# Designing an antibody against a Synechococcus phycobilisome polypeptide

A phenylalanine on one of the target's helices, ringed by the antibody's light-chain loops, is the landmark of this site. The target is a phycobilisome polypeptide, or one domain of it, from an unclassified Synechococcus, and the binder is an antibody Fv. All structures and binding verdicts here are computed, not measured.

Target: MQSKEIQKLCEQAQVCGLQHNHHIPEELRKRINIADTSKQQLCPDDVNQICRWSGTDPSAIAALQEAAEHLVNQTKTQLIKNHPELILPGGGLHPEQRAEACWRDCWNFLRVCIYAVASSCPHCTDDEGMKAVRALYAFMAVPMHGMNLALETLEELCKTRLDATSNRKEAECAQQAFQHMREQLNQTSMNSC

Starting design: VH: EVQLLESGGGLVQPGGSLRLSCAASGFFIFNIPMNWVRQAPGKGLEWVSSIAAFGDITYYADSVKGRFTISRDNSKNTLYLQMNSLRAEDTAVYYCAGDPSLEFADVWGQGTTVTVSS VL: DIQMTQSPSSLSASVGDRVTITCRSSQRVEKYLNWYQQKPGKAPKLLIFVAIVLQSGVPSRFRGSGSETDFTLTISGLQPEDSATYYCQQDVTSPLTFGGGTKVEIK

Computed backbone of the complex, before any changes:
């Protein structure tokens, strides 16, 4: 088993696949790839250039990036309030390390969602990278019920924020991106696909 | 290149105070639970304190509870340890460290020395 | 609090030997156990996390095993650079307690 296999999966695991989407101009794919490789938000110049190409509102993307930490914290607060059993023994967010991993993953999915919205490309995942993510989730026995509730909550908070500023196109893209990412996470058993 | 750099150690008398800082470069700490770990001269590693990624939950070893305060400023990419009412047994090298995860490499600082002596 | 009992406290072995260090927790930690290596005057370095997963760059002669309460670090084919002190740590819940350490010396 299994250490070398897990190491390889850690190296292969990747949510974002926009750097391989050939409908996106090569220069913009490079900018997205740089941000994704370092797990960073898009810098203001990248937001402006990507949004100029895609026709999305760069102020909406900048505002969403500024709110990202708060949105994940709101997700945490709402999830624990509505499903307090998750943080108890036997719950999907117990022990503390599982909970912290869940919030980290929420931030990473939101980050890729923001790339997707900026580029107007909601099918934003890498097939091989997500296969590795699913395998790591299986190894860690990630309880998908809790993770799915977290992503659904985060999706709703993002959509509500964008709707509140009349960014309907961006809101629909965010919703589609989260739905796509949840579908990719919930594919059955690795290697049977 | 990822690095953590501690500072703020020194010589202090019993009952005194020090504030340790840990600056991160090459990565951001805001989504990483952070820890302080100390090592007294010739002794093993002792966990001192932890702080959740959002700073909303803090944990302390019984030996420091009520005297030490862990905090973080994610906008400055920095972790802190405020140490009050220092005692001789607090003499140690203090390390900051991120929680290990499948996503990030292990990161420890080089340590800063705190000496509590009259 | 979860107590971590590590044994032996020290050992001496020759280059090429197989070395085994054990760590026992007072409560179940599932697989949330880390192994660290520390050389004199240096910060600790993660070798293994989640009980069995080697950190990137760690030689394959290091192997972690165990789950629940009983864990083992094995060094197969001891090298001179493996002279260090080794610590286990549970990472399931605070306080994130360390074992007492095992000093490994080369004969």

H: and L: mark the binder's heavy and light chains, each numbered sequentially; unprefixed residues are the target's. Each round is compared with the working design, the best so far, which changes only when a variant is adopted.

## Round 1: H:P33L

Is H:P33L better, worse or a tie?

Result: A predicted tie. In CDR-H1, leucine rests against E100 just as proline does, so the extra bulk seems to add little.

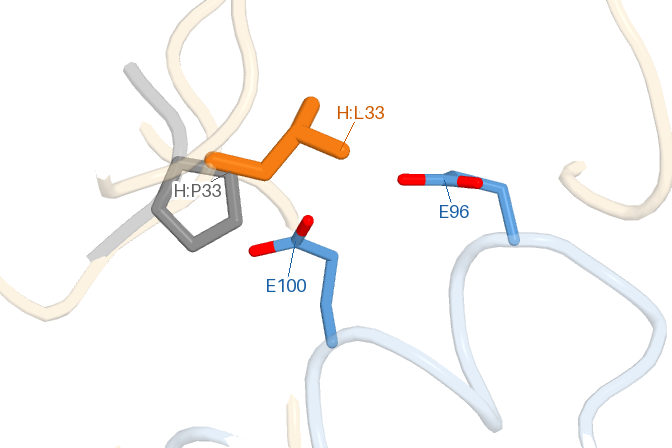
H:P33L near E96 and E100, with the old side chain gray, the new orange and target residues blue. In every panel, a dashed line is a polar contact in that particular model; only those that persist from model to model count as bonds in the text.

## Round 2: H:E103Q and L:K31Y

Do these changes help or harm binding?

Result: They harm it, by prediction. In CDR-H3, glutamine gives up the salt bridges to K39 and R104 and the hydrogen bond to N108. In CDR-L1, tyrosine loses lysine's hydrogen bond to the F139 backbone. Either loss could be responsible.

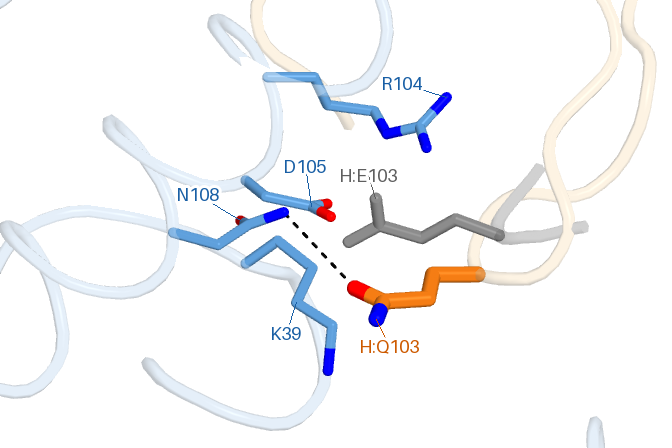
H:E103Q with K39, R104, D105 and N108.

## Round 3: H:A53S

Is H:A53S worth keeping?

Result: Yes, predicted binding improves, and it is adopted. This CDR-H2 position keeps its backbone hydrogen bond to E100, and the serine hydroxyl now bonds there too. A small donor meeting a carboxylate is the likely gain.

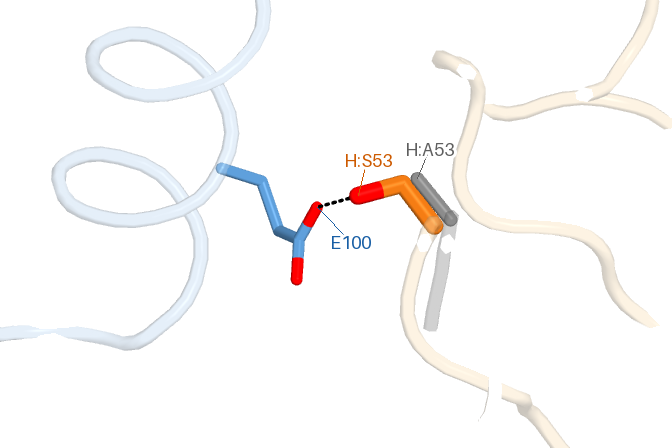
H:A53S beside E100.

## Round 4: H:F28Q and H:D99T

True or false: do these changes weaken binding?

Result: False, predicted binding strengthens, and both are adopted. In CDR-H1, phenylalanine lies against Q40, which glutamine only grazes. CDR-H3 position 99 hardly reaches Q97 with either residue. H:E103 gains packing against R104, but the contacts offer no clear explanation.

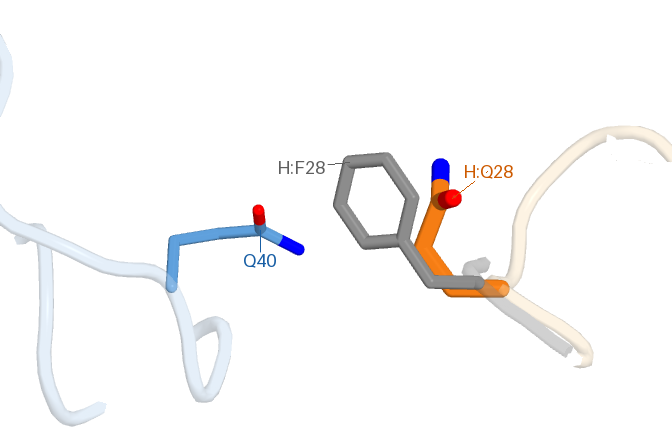
H:F28Q beside Q40.

## Round 5: H:E103D and L:S94A

Do these changes disrupt association?

Result: No, modelled association is about the same. The shorter aspartate keeps the K39 salt bridge and still leans on R104, but loses the R104 bridge and the N108 bond. Alanine in CDR-L3 drops serine's hydrogen bonds to E96. These bonds appear dispensable here.

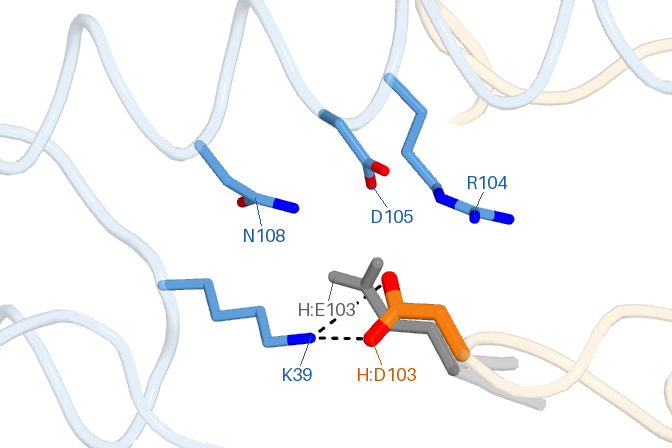
H:E103D with K39, R104, D105 and N108.

## Round 6: H:S53R and L:Y32D

Is this pair better, worse or a tie?

Result: Worse, as predicted. Arginine reaches W103 and R104 but forfeits the side-chain bond to E100. In CDR-L1, aspartate loses the tyrosine ring's packing against Q97 and M140. Both plausibly cost something.

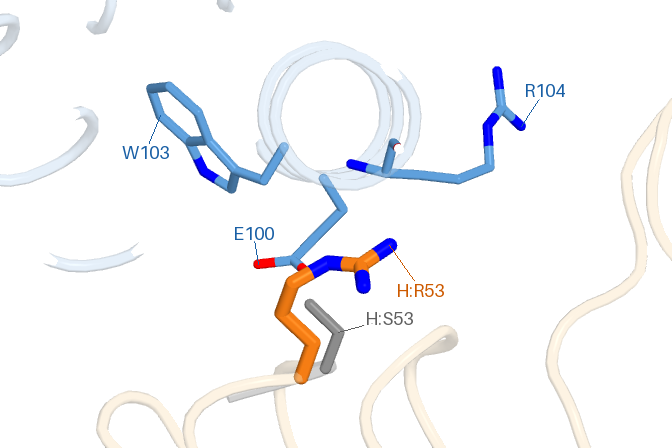
H:S53R with E100, W103 and R104.

## Round 7: H:I57D and L:V92A

Do these changes help or harm binding?

Result: They are predicted to help, and both are adopted. In CDR-H2, isoleucine only brushes K76, whereas aspartate takes over the salt bridge from H:D56. The backbones of H:S53 and H:F54 also bond to K76. In CDR-L3, alanine still touches P95 and gains backbone-to-backbone hydrogen bonds with E96 and Q97, perhaps because a smaller residue lets the loop approach. The credit cannot be divided.

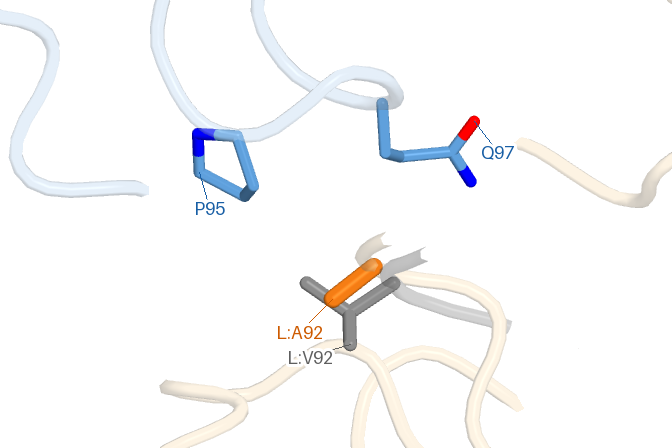
L:V92A with P95 and Q97.

## Round 8: H:S53L and H:L102K

Are these changes worth keeping?

Result: No, predicted binding declines. Leucine at 53 packs against E100, W103 and R104, but loses the hydroxyl bond to E100 and the backbone bond to K76. In CDR-H3, lysine keeps C10 and trades M140 for L136, bringing a probably unwelcome positive charge to a greasy patch near R104.

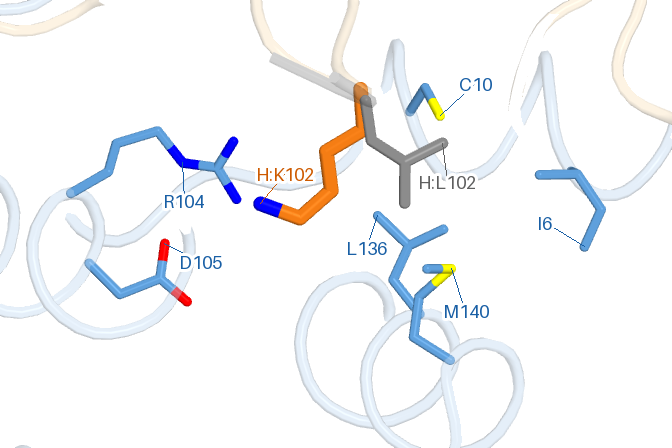
H:L102K with I6, C10, R104, D105, L136 and M140.

## Round 9: L:L54I

True or false: does L:L54I weaken binding?

Result: False, computed binding barely shifts. This CDR-L2 residue bonds to S3 and Q7 through its backbone, which isoleucine does equally well while adding a little packing against S3.

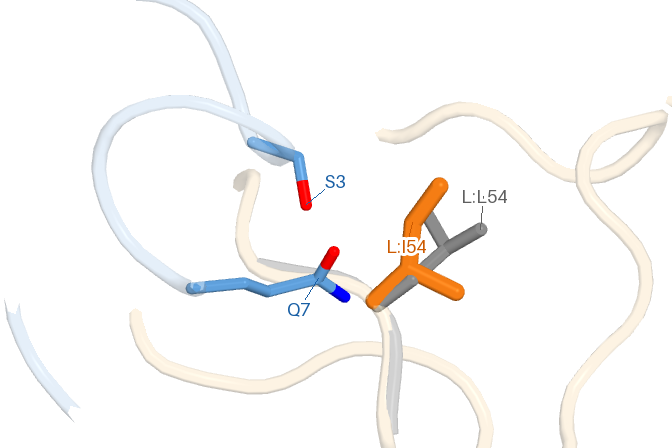
L:L54I with S3 and Q7.

## Round 10: H:F30K and L:K31W

Do these changes disrupt association?

Result: Yes, in the model they do. In CDR-H1, lysine forms a salt bridge with E69 and still touches W107, but may replace the aromatic ring poorly. Tryptophan at L:31 contacts M140 instead of F139, and L:V53 loses F139 as well. The new bridge is evidently not enough.

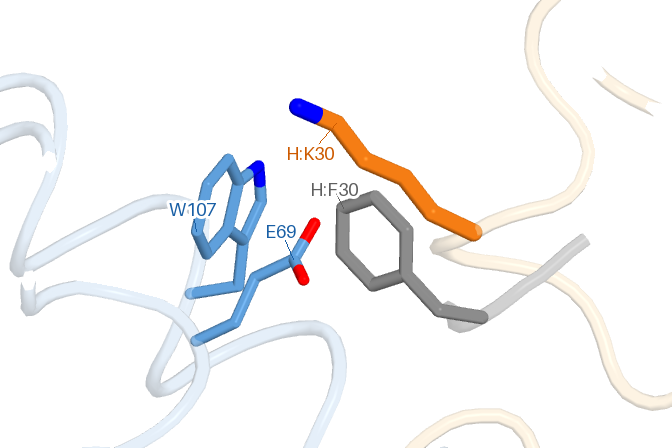
H:F30K with E69 and W107.

## Round 11: L:L54Y and L:A92H

Is this pair better, worse or a tie?

Result: Predicted to be worse. Tyrosine holds S3 but loses the backbone bond to Q7. Histidine retains P95 but loses the backbone bonds to E96 and Q97. Bulkier residues may hold these loops away from the target.

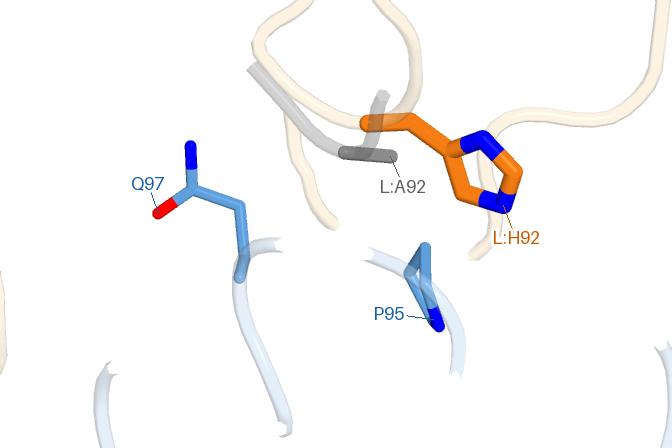
L:A92H with P95 and Q97.

## Round 12: H:D57L and L:A92V

Do these changes help or harm binding?

Result: The prediction is harm. Leucine cannot form the K76 salt bridge, which returns to H:D56, and the neighbouring backbone bonds to K76 vanish. Valine loses the bonds to E96 and Q97. This largely reverses round 7, again without separating the positions.

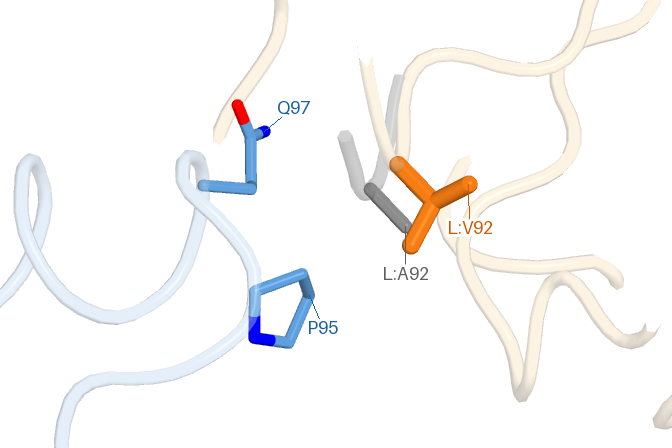
L:A92V with P95 and Q97.

## Round 13: H:E103K and L:T93N

Are these changes worth keeping?

Result: Not especially; expected binding hardly moves. Lysine still lies against R104, losing the salt bridge and N108 bond but also the like-charge clash with D105. In CDR-L3, asparagine keeps threonine's E96 contact and adds P95 packing and a bond to the E96 backbone. These effects may cancel. With round 5, this suggests that H:103 is tolerant and that L:K31Y may explain round 2.

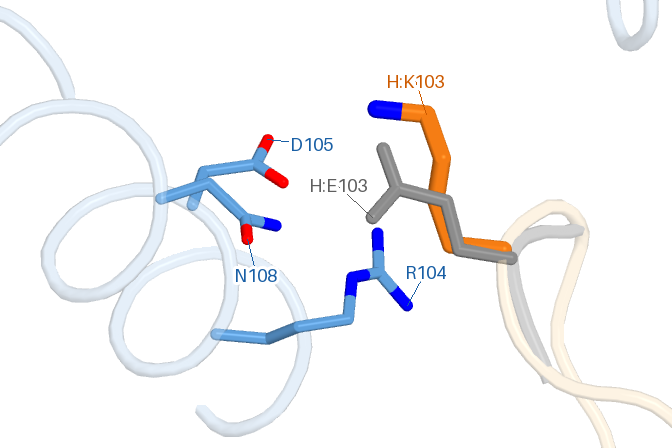
H:E103K with R104, D105 and N108.

## Round 14: H:G55S and L:I52E

True or false: do these changes weaken binding?

Result: True, predicted binding weakens. In CDR-L2, glutamate gains a backbone bond to S3 but abandons isoleucine's nonpolar contact with F139. Serine in CDR-H2 scarcely meets the target, yet its neighbours lose their backbone bonds to K76, perhaps because the turn needs glycine's flexibility.

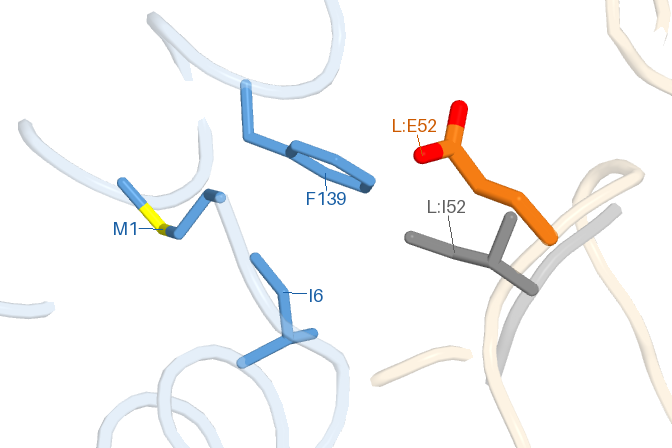
L:I52E with M1, I6 and F139.

## What this target wants

The best design comes from round 7 and carries H:F28Q, H:A53S, H:I57D, H:D99T and L:V92A. Its interface is confidently modelled, and its predicted binding is far better than the start's.

Final design: VH: EVQLLESGGGLVQPGGSLRLSCAASGFQIFNIPMNWVRQAPGKGLEWVSSIASFGDDTYYADSVKGRFTISRDNSKNTLYLQMNSLRAEDTAVYYCAGTPSLEFADVWGQGTTVTVSS VL: DIQMTQSPSSLSASVGDRVTITCRSSQRVEKYLNWYQQKPGKAPKLLIFVAIVLQSGVPSRFRGSGSETDFTLTISGLQPEDSATYYCQQDATSPLTFGGGTKVEIK

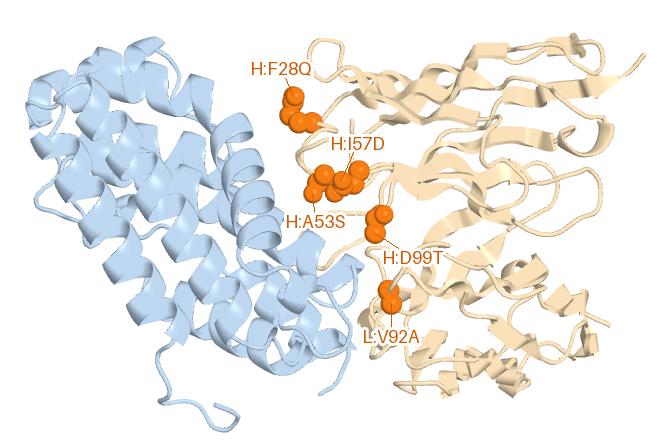
The final complex, with the target pale blue, the binder pale orange and side chains differing from the start as orange spheres.

The predictions favor nonpolar cover over I6, C10, F139 and M140, supplied by L:V50, L:I52, L:V53 and H:L102, with L:K31 against F139. They also favor keeping the rings: L:Y32 against P95, Q97 and M140, and H:F30 and H:F54 around W107.

At polar spots they favor a small hydrogen-bond donor at H:53 for E100, an acid at H:57 for K76, and a small L:92 whose backbone can reach E96 and Q97. H:33 and H:103 appear more forgiving.

Avoid bulk at H:53 and L:92, aromatics at L:31, and new charges at H:30, H:102, L:32 and L:52. These warnings come from paired changes, so each is an inference, and only H:A53S shows a predicted gain on its own.